The target is a plasmid stabilization protein from the Chryseobacterium group.

Target sequence: MTWTNKQIVSLLQDVNKVTLDLKNGKFNQFQRYSKDIRSALIGKKHVRMYFRKENESQIRILLFFDMRQNPEKIIDLLR

Starting nanobody sequence: EVQLVESGGRLVRTGGSLRLSCAASGFTISEAFVGWFRQAPGKEREVVAAIGDIGGFRWHADSVKGRFTISRDNAKNTVYLQMNSLKPEDTAVYYCAAVRLNIRLDDDPYYWGQGTQVTVSS

Predicted structure:
Amino acid sequence: MTWTNKQIVSLLQDVNKVTLDLKNGKFNQFQRYSKDIRSALIGKKHVRMYFRKENESQIRILLFFDMRQNPEKIIDLLR
Amino acid sequence: EVQLVESGGRLVRTGGSLRLSCAASGFTISEAFVGWFRQAPGKEREVVAAIGDIGGFRWHADSVKGRFTISRDNAKNTVYLQMNSLKPEDTAVYYCAAVRLNIRLDDDPYYWGQGTQVTVSS
Repeated sequence: MTWTNKQIVSLLQDVNKVTLDLKNGKFNQFQRYSKDIRSALIGKKHVRMYFRKENESQIRILLFFDMRQNPEKIIDLLR
Repeated sequence: EVQLVESGGRLVRTGGSLRLSCAASGFTISEAFVGWFRQAPGKEREVVAAIGDIGGFRWHADSVKGRFTISRDNAKNTVYLQMNSLKPEDTAVYYCAAVRLNIRLDDDPYYWGQGTQVTVSS
């Protein structure tokens, strides 16, 4: 899949926004995947970013998933 | 200080090969999602290949599949793009960018390099 410069800028801006929201303590507003794993739609809703809270000041990005792919791959990649 | 430095871009003839390097400093490259991007004159920047530690992820755009290979050398803290069977359409400035997988919430989440020029002549 080929991303455009506009989509790349949008995706990077959205990662910044998610990070800022998390810095402000807004972890629970993101869509829950499991107890400690949340996700956000980014890149003009074409990409879902999965992330886990490691502690109060750190998160770990687990996956960038292109929503145009088979969603069954998400389960396999996050196991 | 976090830094990404691309190198290896030069003039080559159609059908030739090049290897680009993206050397990281200030963080461990294996703890990042890294992509190679390119921008040709008058065109938008596009993603060419990506590599990450998440599930052994490795991805190539359809336009370069079978010709370009992304790889990583953790000992050298460097990501590579091996480019074979080069075409004039591959002429562009090539950039690497990284998203660190463990993000301190007081740091920037991603970084770009300055780019390296690849020119493929007829």

All structures and effects on binding here are computed predictions, not measurements.

## Candidate 1

What does F33N + P109Y + Y110H do to the starting nanobody?

Result: Predicted affinity decreases sharply, and the start remains the working design. Beforehand, F33 in the binder's CDR1 loop rests on target F64, while P109 and Y110 in CDR3 cover target helix residues L12, V15 and N16. The candidate cannot be placed reliably, so its contacts are unknown. Added polarity or crowding against this largely nonpolar surface could be responsible.

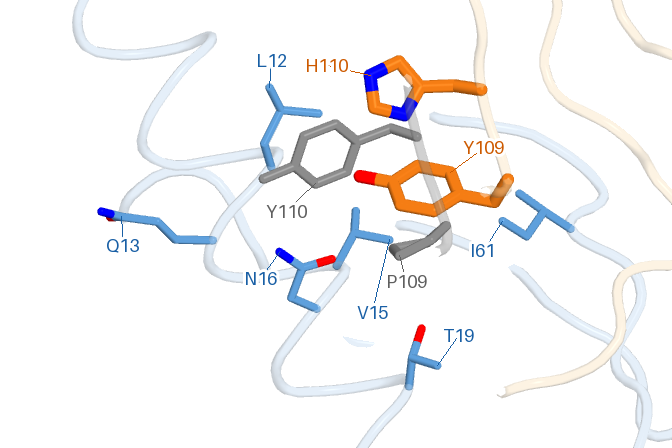
P109Y and Y110H beside target L12, V15 and N16, with old side chains gray, new ones orange and target residues blue. Dashes in these pictures mark polar contacts in a single prediction; the discussion ignores those that don't recur across predictions.

## Candidate 2

How does L101R + L105R + Y110A in CDR3 fare?

Result: The modelled interaction gets much weaker, and the changes are dropped. In the working design, L101 lies against target I61, Y110 against target L12 and N16, and L105 among target T19, L22, K23, S57 and I59. No dependable pose emerges afterward. Charged arginines probably suit the leucine sites poorly, and alanine offers little surface, but these effects cannot be separated.

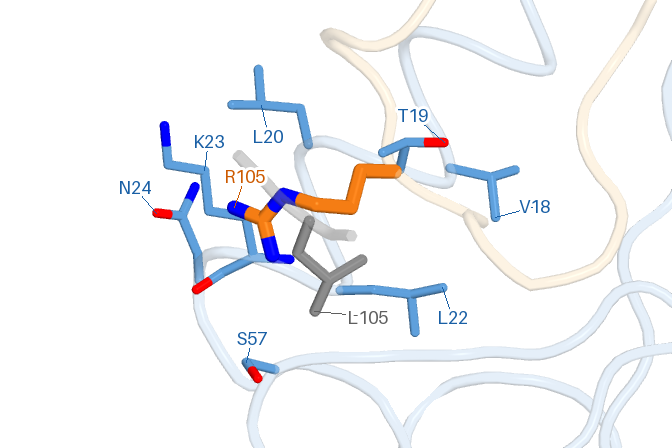
L105R, laid onto the earlier design's pose, near target T19, L22, K23 and S57.

## Candidate 3

What happens with W59S alone, in CDR2?

Result: Predicted affinity is about the same, so W59 stays. The tryptophan only grazes target M1, whereas serine hydrogen bonds to the backbone of target W3, and binder F33 also gains contact with W3. The large ring seems to contribute little at this stage, and the new bond brings no clear advantage.

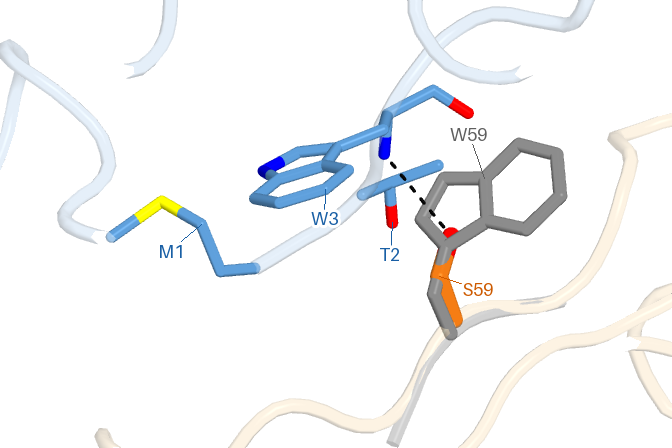
W59S near target M1, T2 and W3, with the old binder laid onto the new pose.

## Candidate 4

What is the effect of P109S in CDR3?

Result: The prediction is essentially level, and proline stays. It sits against target V15 and N16, while serine hydrogen bonds to N16 and touches T19. Elsewhere, binder F33 picks up target L11 and binder V99 picks up target V15. A small polar residue appears acceptable here, perhaps because this stretch of helix offers polar partners too.

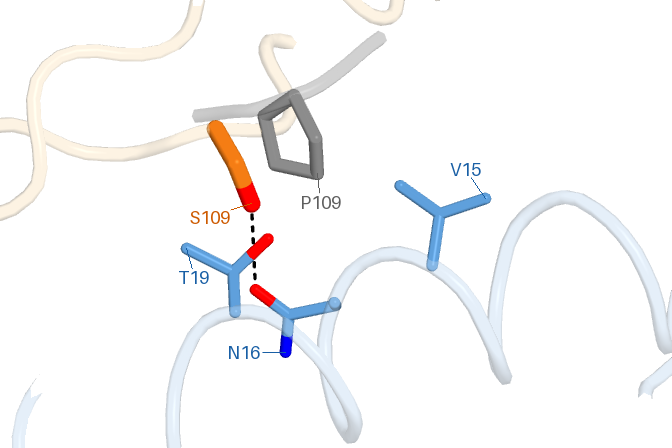
P109S beside target V15, N16 and T19.

## Candidate 5

Where does N102Y + I103L leave the design?

Result: It comes out behind in the prediction and is set aside. In the working design's CDR3, N102 only brushes target I59 and R60, but I103 forms a backbone hydrogen bond with target I59 and leans on I61. The candidate's placement is uncertain. Either the bulky tyrosine or leucine's different branching might disturb this pairing with the target strand.

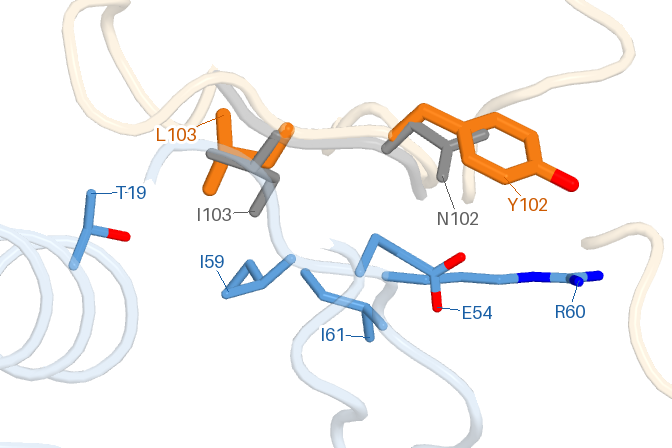
N102Y and I103L near target I59, R60 and I61.

## Candidate 6

What follows from L101F + N102L in the same loop?

Result: Predicted affinity increases, and this becomes the working design. Binder F101 keeps the backbone hydrogen bond to target I61, though it loses leucine's packing there. Binder L102 lies against target Q58 and R60, where asparagine made only slight contact with the strand. Leucine may suit the carbon stems of those polar side chains, but neither change is tested alone.

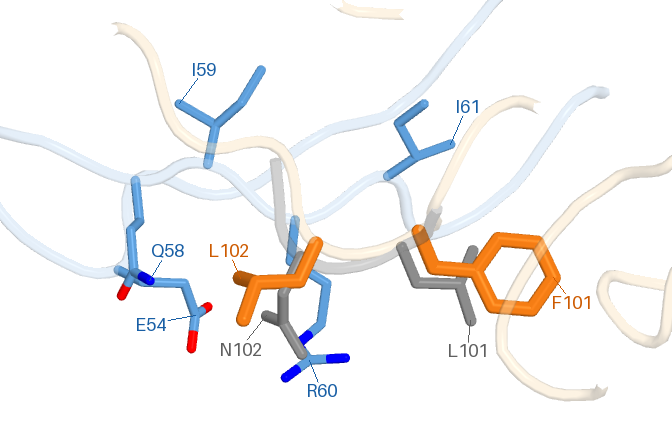
L101F and N102L along target Q58, I59, R60 and I61.

## Candidate 7

How does G52D + L102N + D108P compare?

Result: The modelled interaction gets stronger, and all three changes carry forward. Restoring binder N102 gives up the packing on target Q58 and R60, so that packing is apparently dispensable. D52 in CDR2 just reaches target F64, and binder position 108 has no steady contact before or after.

Meanwhile, binder F101 settles onto target I61 and F64, binder F57 gains target M1, and binder I54 loses its packing on target L62 and L63. Proline may stiffen CDR3 and help shift the fit, although the gain belongs to the whole set.

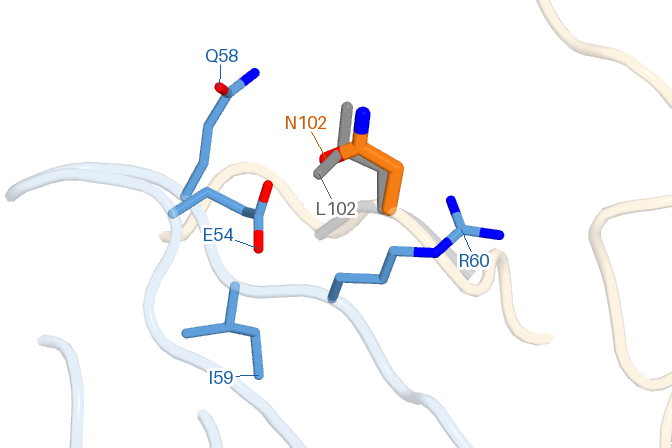
L102N beside target Q58, I59 and R60.

## Candidate 8

What does G56N + F57Y do in CDR2?

Result: Predicted affinity hardly moves, and neither change is kept. Binder position 56 makes no steady contact as either residue. Binder Y57 still rests on target W3 but lacks phenylalanine's contact with M1. Either aromatic ring seems adequate beside the target tryptophan.

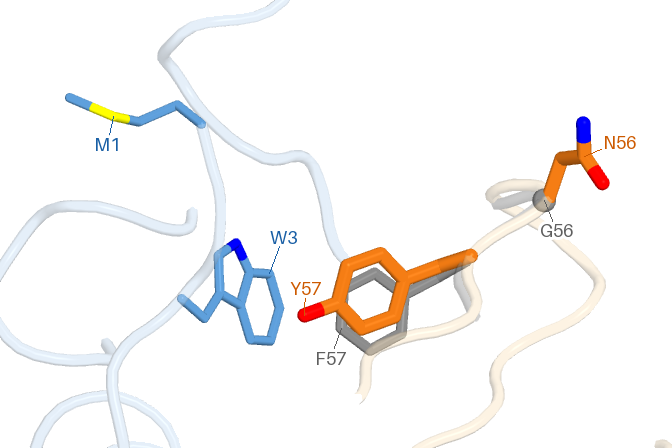
G56N and F57Y with target M1 and W3.

## Candidate 9

What comes of F101P + Y110V in CDR3?

Result: The pair comes out ahead in the prediction and joins the working design. Binder P101 retains the backbone hydrogen bond with target I61, while its packing moves from target I61 and F64 to R60. Binder V110 only skims target L12 and N16, where tyrosine sat against L12.

Elsewhere, binder F33 gains target L11 and L12, and binder W59 gains target N5. Binder F57 and L105 lose target M1 and T19, respectively. Proline may hold the backbone in a shape suited to strand pairing, or the smaller side chains may let the surfaces settle differently.

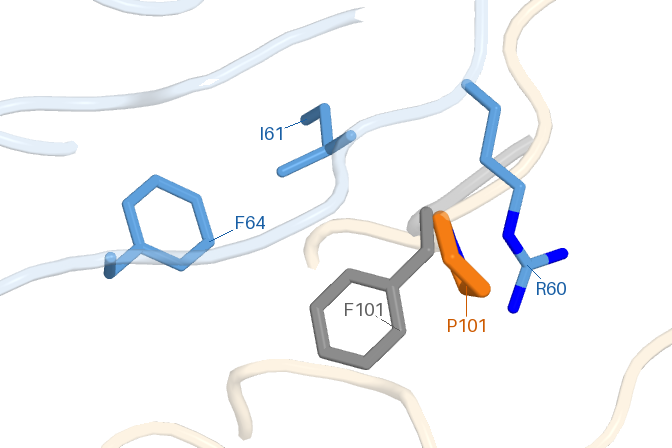
F101P next to target R60, I61 and F64.

## Candidate 10

How does the design respond to I54F + I103H + R104L?

Result: Predicted affinity decreases steeply, so the set is discarded. In CDR2, F54 rests on target L63 and R79, where isoleucine had only glancing contacts. In CDR3, H103 keeps the contacts with target I59 and I61 and adds a hydrogen bond to T19, while L104 touches target Q58 as arginine did. Binder W59 loses target N5.

These contacts do not explain so large a drop. One possibility is the cost of burying a polar histidine against the target's isoleucines.

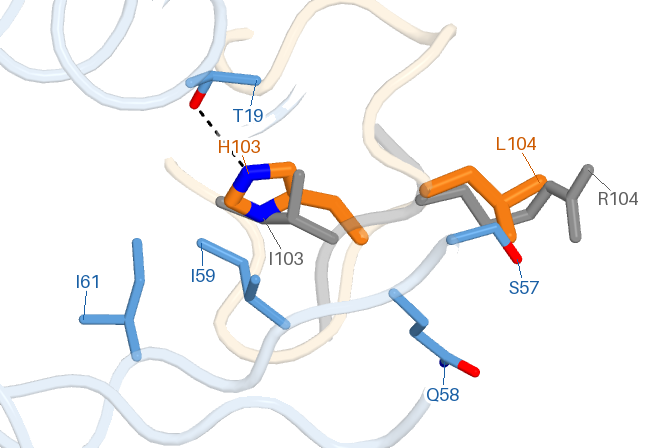
I103H and R104L among target T19, Q58, I59 and I61.

## Candidate 11

What about A50V + N102Q?

Result: The modelled interaction is about as strong as before, and the working design stands. In CDR2, V50 sits against target I8, which alanine hardly reaches. Binder N102, by now hydrogen bonded to target R60, gives way to a glutamine that bonds to Q58 instead. Binder W59 gains target T4, but binder F33 loses target L12. The exchanges may simply offset one another.

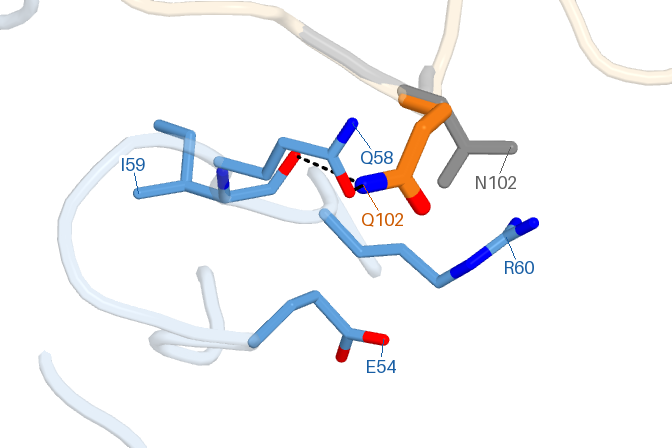
N102Q near target Q58 and R60.

## Candidate 12

Where does V99I + P101F in CDR3 land?

Result: It finishes roughly even in the prediction and is not adopted. Binder I99 extends valine's contact with target F64 to L12 and V15. Binder F101 trades target R60 for I61 and F64 while keeping its backbone bond, and binder F33 loses target L12. That bond persists with leucine, phenylalanine and proline at 101, suggesting some freedom in the side chain.

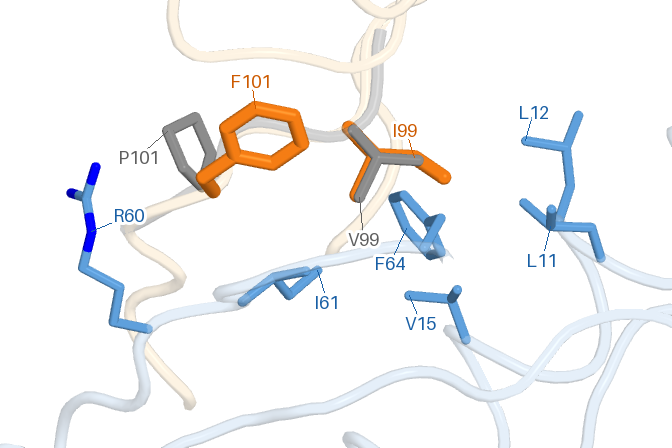
V99I and P101F with target L12, V15, R60, I61 and F64.

## Candidate 13

What does the single change D106R do?

Result: The modelled interaction gets weaker, so aspartate stays. D106 in CDR3 forms a salt bridge with target K23, whereas arginine scarcely meets that lysine. With only one residue changed, the likely cause is the replacement of an attractive charge pair by like charges.

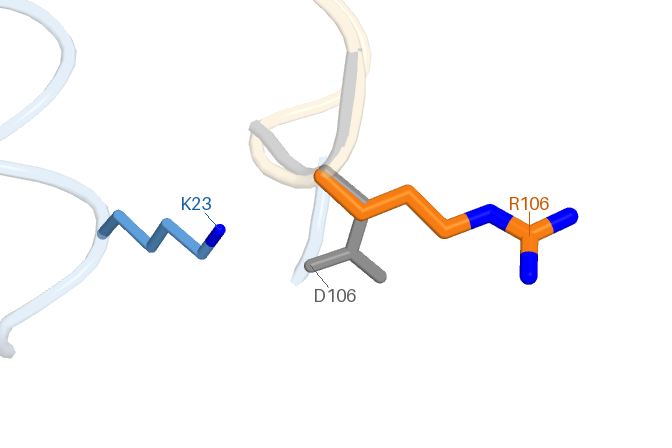
D106R beside target K23.

## Candidate 14

How does G55A + F57H + P109Q turn out?

Result: It comes out far behind in the prediction, and nothing carries forward. In the working design, G55 lies at the edge of target L63, F64 and Q69, F57 rests on target W3, and P109 meets target V15, N16 and T19. The candidate has no trustworthy pose. Lost glycine flexibility, a more polar ring or a longer side chain against the helix could each contribute.

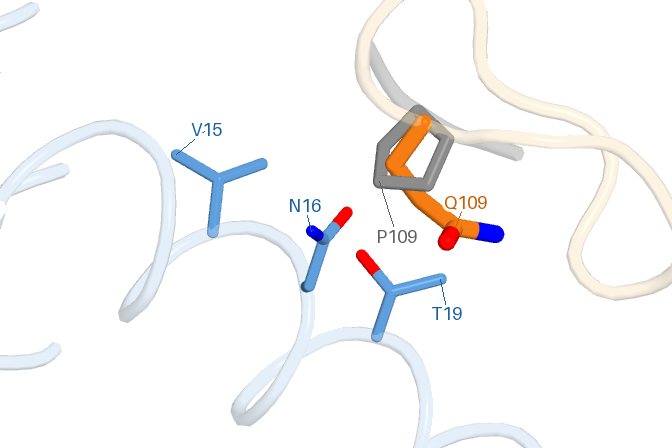
P109Q near target V15, N16 and T19.

## Candidate 15

What is the effect of R100P in CDR3?

Result: Predicted affinity increases, and the working design takes the change. Arginine and proline both merely brush target I61, and binder V99 loses its packing on target F64, so contacts do not explain the gain. Proline may restrict the loop just before its strand-pairing segment, or removing a positive charge may help.

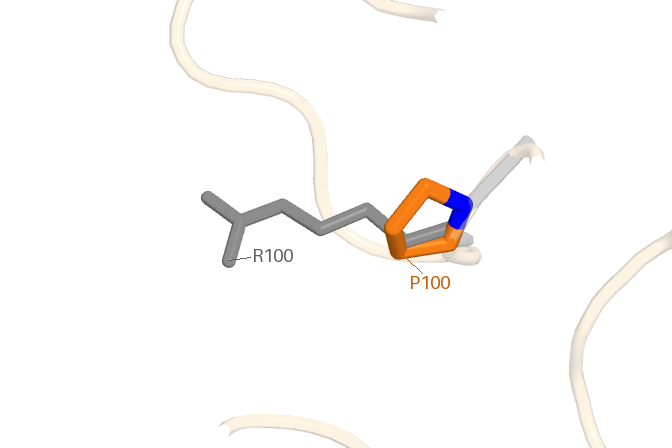
R100P, with no target residue close enough to be drawn.

## Candidate 16

What happens with I103V + D106S?

Result: Predicted affinity is little changed, and the working design is retained. Binder V103 preserves isoleucine's backbone bond to target I59 and its packing on I59 and I61. Binder S106 gives up the salt bridge with target K23. A neutral residue at 106 may be easier to tolerate than a positive one, though valine could be masking a cost.

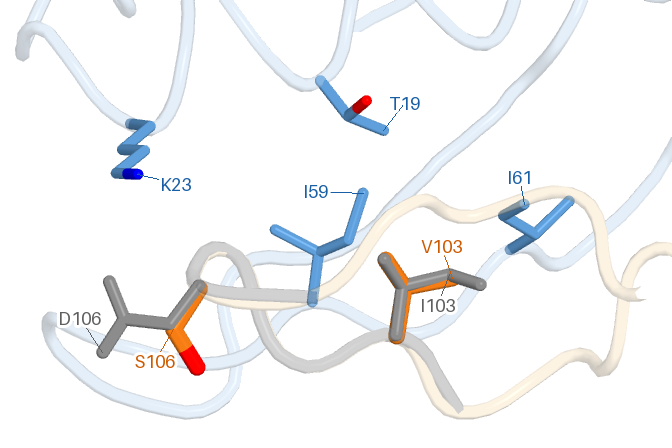
I103V and D106S with target K23, I59 and I61.

## Overall

Which design leads?

Candidate 15 is the best, far ahead of the start in the prediction and with a confidently modelled interface. It differs from the start by G52D + R100P + L101P + D108P + Y110V.

Final sequence: EVQLVESGGRLVRTGGSLRLSCAASGFTISEAFVGWFRQAPGKEREVVAAIDDIGGFRWHADSVKGRFTISRDNAKNTVYLQMNSLKPEDTAVYYCAAVPPNIRLDDPPVYWGQGTQVTVSS

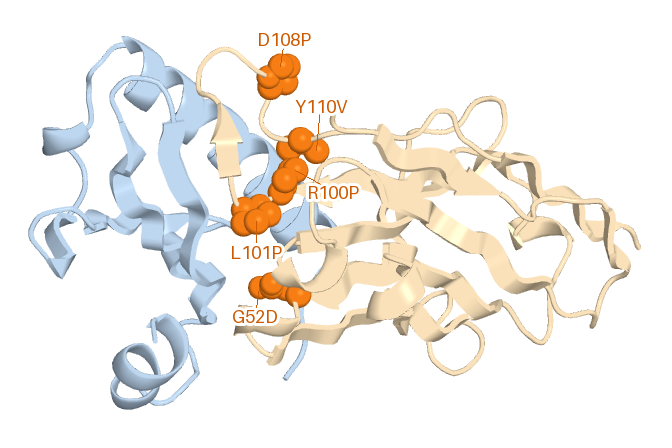
The whole final complex, with the target pale blue, the binder pale orange and side chains that differ from the start as orange spheres.

## What the target wants

What do the predictions favor in a binder?

They favor a CDR3 whose backbone at 101, 103 and 105 pairs with target I61, I59 and S57. It carries a branched nonpolar residue, isoleucine or valine, at 103, leucine at 105 beside target L22, and aspartate at 106 facing target K23. Prolines at binder 100, 101 and 108 accompany gains, possibly through loop shape, but only the gain at 100 is isolated.

Against the target helix, the preferred design uses compact P109 and V110, along with nonpolar F33 and framework F37 and V47. Binder F33 also covers target F64, aromatic F57 and W59 meet target W3, and binder E31 and N102 give target R60 a salt bridge and a hydrogen bond.

The predictions disfavor arginine at binder 106. Combined changes also suggest caution with arginine at 101 or 105, polar replacements at 33, 57 or 103, and large residues at 109. Extra contacts alone do not reliably raise predicted affinity.